# Mutating a nanobody against ApaG

The target was the protein ApaG from Portibacter: MSRFLIPDIVVKPKARYEQMHSFPHLSKFVHSYHIKIENQSEMVVQLISRHWFIVNGFGEVREVEGVGVIGKQPVIGPGEFYEYDSWSPINTEIGKMYGSFTMLNVGENQIFEVEVPEFKLNADHIAN

The starting nanobody, numbered sequentially along its chain: EVQLVESGGGLVQAGGSLRLSCVASGITFDIFQLAWYRQPPGNERDWVATINPRKTQPADSVKGRFTVSRDNAKNTLYLQMNSLEPEDTATYYCWDDTESIWGQGTLVTVSS

All structures and binding effects were computed rather than measured.

## Round 1

With tyrosine in place of Trp95 and valine in place of Thr98, both in the binder's CDR3, predicted affinity rose, and this variant became the parent. Trp95 had only grazed the target's Arg50, whereas the tyrosine hydrogen-bonded to it. Val98 kept threonine's contact with the target's Pro89 and added Trp87, a nonpolar pairing that suits valine. Either mutation could have supplied the gain.

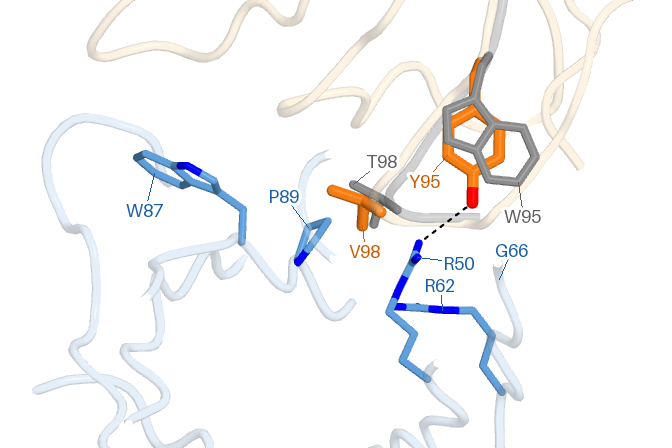
Tyr95 and Val98 with target Arg50, Trp87 and Pro89; in the close-ups, old side chains are gray, new ones orange and target residues blue. Here and below, any dashes link polar atoms that lie close in one sampled model; the text counts only contacts that most of the models share.

## Round 2

The binder next received valine in place of Asp97 and methionine in place of Ser100, and its predicted binding was judged far worse. Asp97 had made a salt bridge and a backbone hydrogen bond with the target's Arg50, while Ser100 had bonded to the backbone of target Glu65. Neither new side chain offers that polar chemistry, though without a reliable pose the cause stayed uncertain.

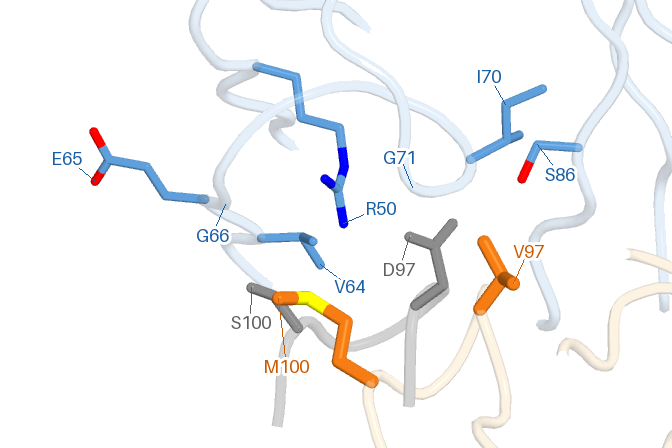
Valine at 97 and methionine at 100, with target Arg50 and Glu65.

## Round 3

For leucine in place of the binder's Arg54 and glycine in place of Ser100, the prediction was that binding deteriorated. Arg54, in CDR2, had paired with the target's Glu18 and lain against Trp87, albeit near the like charge of Arg16. Losing that salt bridge or the serine hydroxyl may have mattered, but the variant could not be placed with confidence.

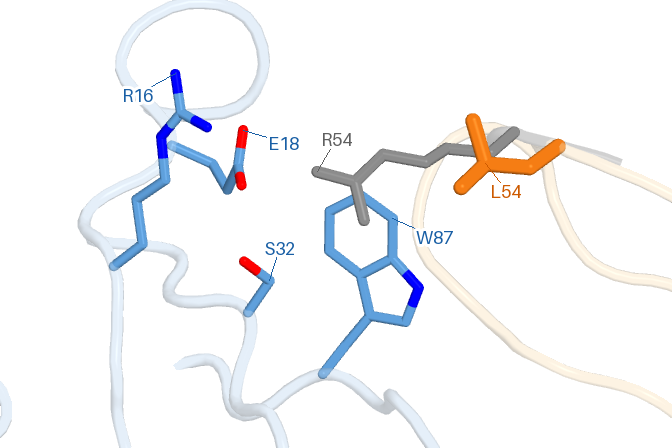
Leucine in place of Arg54, with target Arg16, Glu18 and Trp87.

## Round 4

The binder took glycine in place of Thr28, tryptophan in place of Phe29, leucine in place of Phe32 and aspartate in place of Asn52. Modelled binding seemed stronger, and all four were carried forward.

The clearest change was in CDR2, where Asn52 had skimmed the target's Trp87 and Asp52 both packed against it and hydrogen-bonded to it. A carboxylate is a good acceptor for an indole NH. In CDR1, Leu32 kept the target's Trp87 and Pro89 but let go of Val30, while Gly28 and Trp29 made little contact.

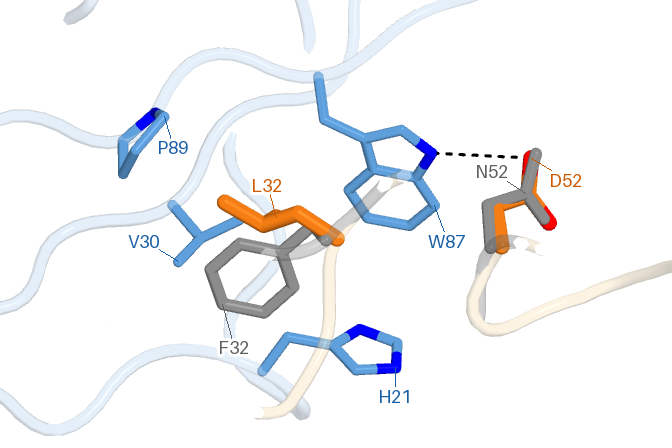
Leucine in place of Phe32 and aspartate in place of Asn52, with target Val30, Trp87 and Pro89.

## Round 5

Asparagine in place of the binder's Gly28, with serine in place of Thr50, lowered predicted affinity sharply. Neither position had more than a glancing contact before or after. Elsewhere, binder Asp52 lost its bond to target Trp87, Asp30 its salt bridge to target Lys28, and Pro53 its packing on target His21. New contacts from the binder's Ile31 and Asp97 apparently did not compensate.

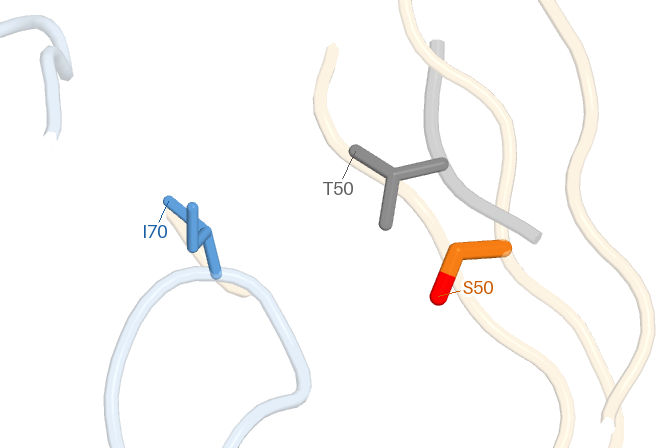
Serine in place of Thr50, with target Ile70.

## Round 6

Threonine in place of Ile31 and tyrosine in place of Leu32, both in the binder's CDR1, made predicted binding worse. The smaller Thr31 kept the target's Lys28 and Val30 but no longer reached His21, and Tyr32 kept Pro89 but lost Trp87. Both mutations added polarity and thinned the packing, a plausible reason for the decline.

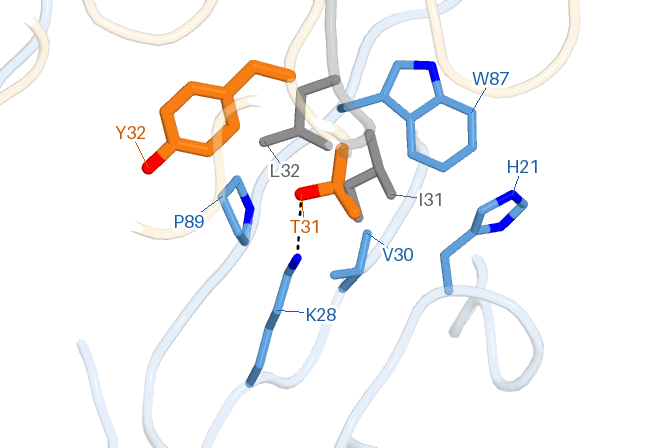
Threonine at 31 and tyrosine at 32, with target His21, Val30, Trp87 and Pro89.

## Round 7

With only serine in place of the binder's Asp97, modelled binding deteriorated. The backbone hydrogen bond to the target's Arg50 survived, but a neutral serine could not keep the salt bridge. Binder Asp52 also lost its bond to target Trp87, while Gln33 and Arg54 found new hydrogen bonds, so the cost may not have come from charge alone.

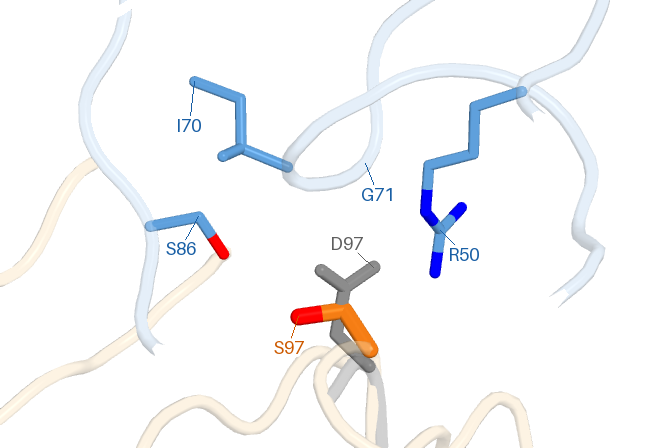
Serine in place of Asp97, with target Arg50, Ile70 and Ser86.

## Round 8

Methionine in place of the binder's Leu34 seemed to raise predicted binding strength, giving a new parent. Neither side chain made steady contact with the target, so I suspect an indirect effect on how CDR1 sat. Binder Trp29 now packed against the target's Pro89, while binder Asp30 gave up its salt bridge with Lys28, which was apparently dispensable.

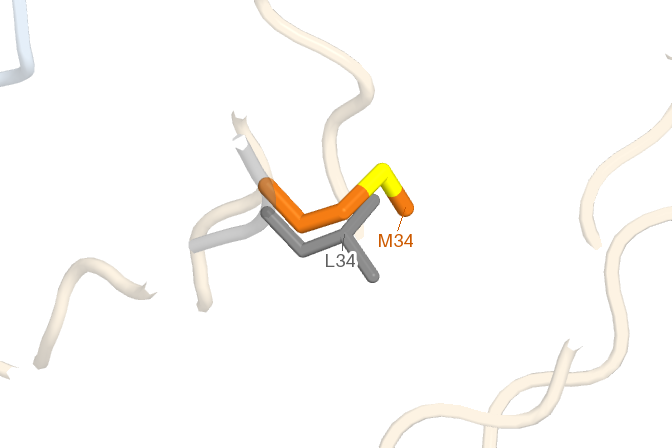
Methionine in place of Leu34, with no target residue near enough to draw.

## Round 9

With arginine in place of the binder's Trp29 and threonine in place of Asp97, predicted affinity stayed about where it was, and the parent was retained. Arg29 kept the target's Pro89 but lost Ile90. Thr97, like serine earlier, kept the backbone bond to target Arg50 without the salt bridge, but it also packed against Ile70. Binder Gln33 gained contacts with the target's Ile70, Asp85 and Ser86, and these additions may have offset the losses.

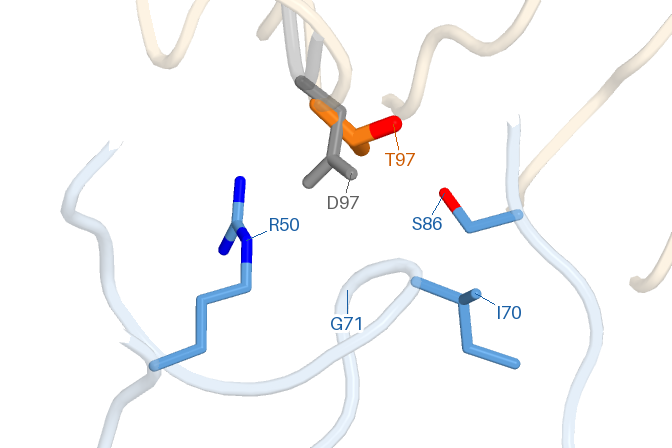
Threonine in place of Asp97, with target Arg50, Ile70 and Ser86.

## Round 10

Serine in place of Thr50 and aspartate in place of Gln57, both in the binder's CDR2, were judged to improve predicted binding and were kept. Gln57 had only brushed Lys72 in a target loop, whereas Asp57 formed a salt bridge with it. Ser50 remained marginal, and binder Gln33 settled against target Ile70. The new charge pair was the likelier contributor, although it was never tested alone.

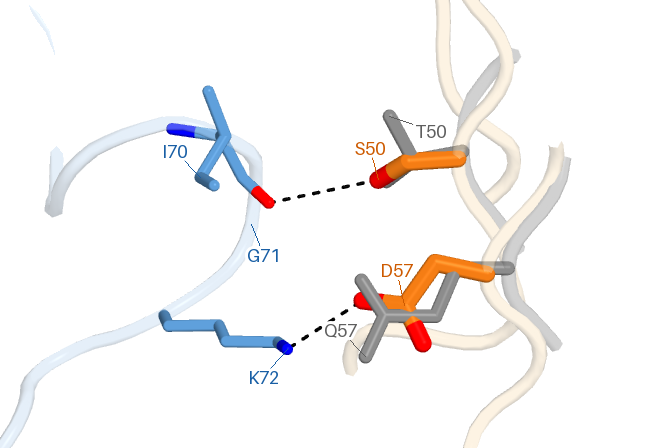
Serine at 50 and aspartate at 57, with target Ile70, Gly71 and Lys72.

## Round 11

The binder received aspartate in place of Gly28, lysine in place of Pro53, proline in place of Val98 and asparagine in place of Ser100. Predicted binding deteriorated badly, and no dependable pose emerged. Pro53 and Val98 had both packed against the target's Trp87, and moving prolines can reshape loops, but the blame could not be assigned.

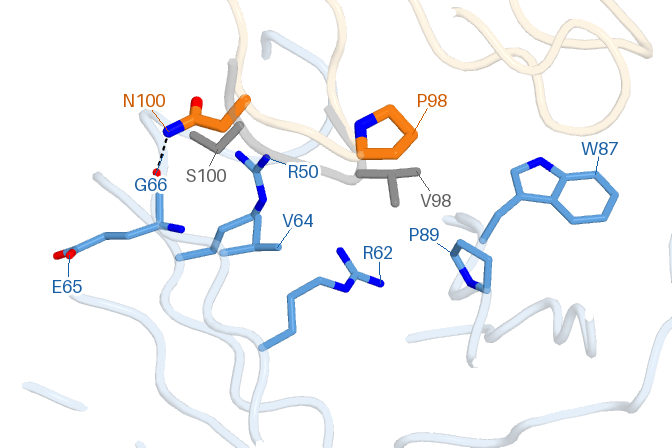
Proline in place of Val98 and asparagine in place of Ser100, with target Glu65, Trp87 and Pro89.

## Round 12

With isoleucine in place of the binder's Leu32 and aspartate in place of Tyr95, modelled binding seemed far weaker. Ile32 matched leucine's packing on the target's Val30, Trp87 and Pro89, which pointed suspicion at Asp95. Although its charge complemented target Arg50, it lost tyrosine's hydrogen bond and made no steady contact, perhaps being too short. The hydrogen bonds from binder Asp52 and Ser100 also disappeared.

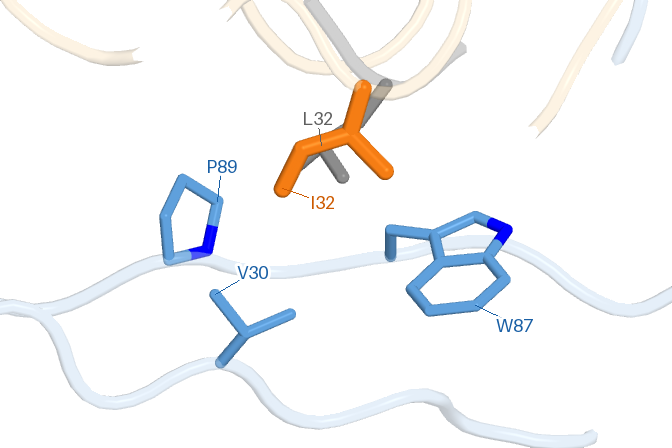
Isoleucine in place of Leu32, with target Val30, Trp87 and Pro89.

## Round 13

With valine in place of the binder's Asp52 as the sole mutation, predicted affinity fell steeply. Valine neither hydrogen-bonded to the target's Trp87 nor packed against it, and nearby binder Arg54 lost its hold on both Glu18 and Trp87. I inferred that the aspartate helped position this part of CDR2, which a hydrophobic residue of similar size could not do.

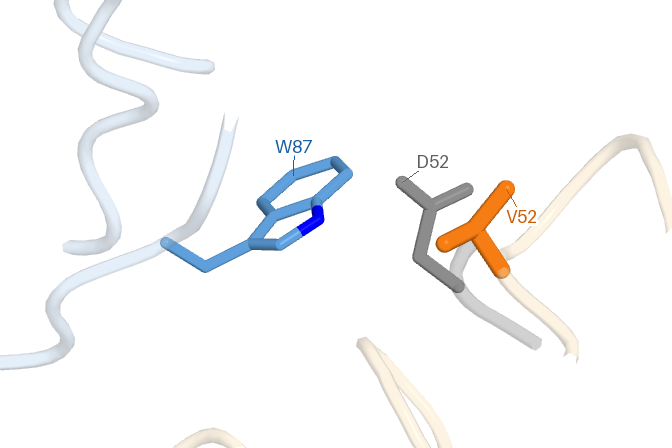
Valine in place of Asp52, with target Trp87.

## Round 14

This binder carried phenylalanine in place of Arg54, tyrosine in place of Pro58, aspartate in place of Glu99 and glycine in place of Ser100. Its predicted binding was judged worse. Phe54 packed against the target's His21 and Trp87 but forfeited the Glu18 salt bridge. Gly100 lost the bond to target Glu65, and binder Val98 slipped off Trp87. Asp99 still paired with target Arg62 and position 58 stayed out of contact, making those two less likely culprits.

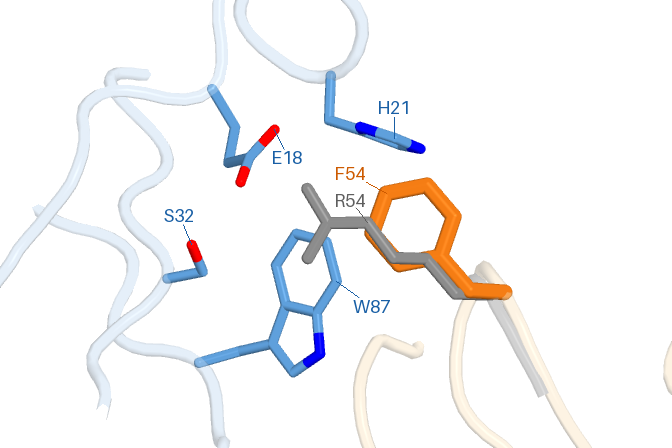
Phenylalanine in place of Arg54, with target Glu18, His21 and Trp87.

## Round 15

For isoleucine in place of the binder's Gly28 and aspartate in place of Tyr95, the prediction was a large loss of binding. Neither new residue engaged the target steadily. As in round 12, the hydrogen bonds from binder positions 95, 52 and 100 to target Arg50, Trp87 and Glu65 vanished. That repetition implicated Asp95, and regaining binder Asp30's salt bridge with target Lys28 brought no rescue.

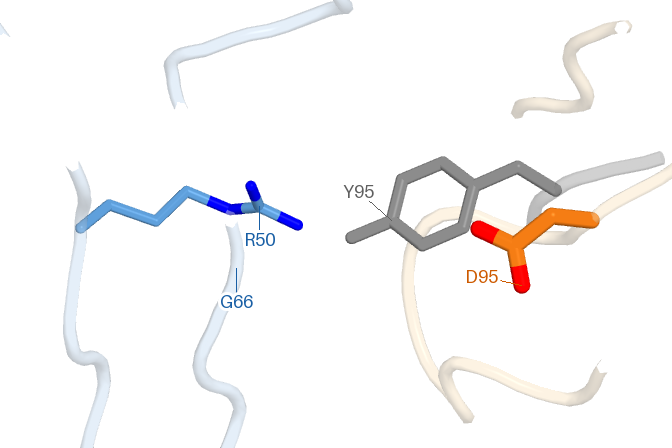
Aspartate in place of Tyr95, with target Arg50 and Gly66.

## Round 16

The binder took phenylalanine in place of Trp29, threonine in place of Ser50, tryptophan in place of Tyr95 and glycine in place of Ser100. Predicted binding seemed much weaker than the parent's. Trp29 had spanned the target's Lys28, Pro89, Ile90 and Asn91, while Phe29 held none of them. Trp95 lay against target Gly66 instead of bonding to Arg50, and Gly100 lost the Glu65 bond. Binder Glu99 also parted from target Arg62, so the damage was widespread and hard to apportion.

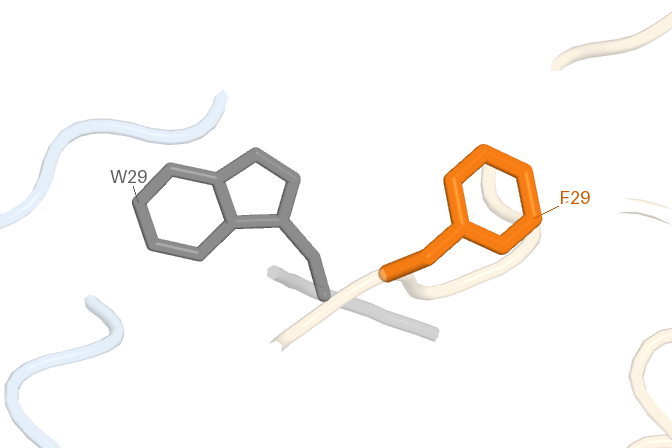
Phenylalanine in place of Trp29, with the old binder laid onto the new pose and no target residue near enough to draw.

## What the predictions favored

The best design came from round 10, with a confidently modelled interface and predicted binding far better than at the start: EVQLVESGGGLVQAGGSLRLSCVASGIGWDILQMAWYRQPPGNERDWVASIDPRKTDPADSVKGRFTVSRDNAKNTLYLQMNSLEPEDTATYYCYDDVESIWGQGTLVTVSS

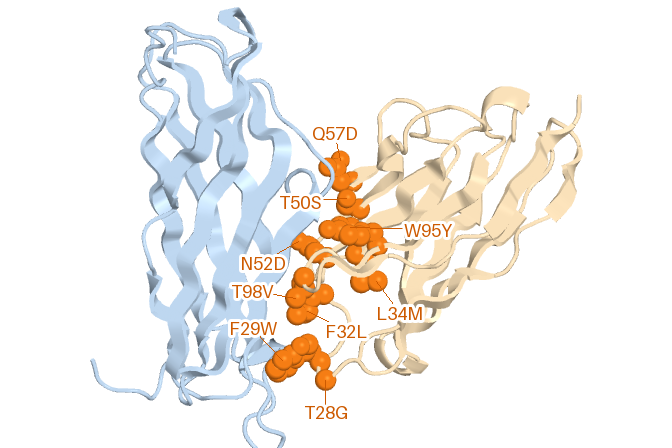
The final complex, with the target pale blue, the binder pale orange and side chains that differ from the start as orange spheres.

The predictions favored nonpolar packing around the target's Trp87 and Pro89, supplied by the binder's Trp29, Leu32, Pro53 and Val98. They also favored a hydrogen-bond acceptor for Trp87, and Asp52 had the strongest support from a single mutation. Away from the contact surface, methionine was preferred to leucine at binder position 34.

Around that patch, the favored design matched the target's charges, with binder Arg54 against Glu18, Asp57 against Lys72, Asp97 against Arg50 and Glu99 against Arg62. Binder Tyr95 added a hydrogen bond to Arg50, and Ser100 one to the Glu65 backbone.

The predictions argued against valine at binder position 52, aspartate at 95 and serine at 97, although threonine at 97 was tolerated alongside Arg29. Every variant that replaced the binder's Gly28, Arg54 or Ser100 also fared worse, but always with other mutations present, so keeping those residues is the more tentative advice.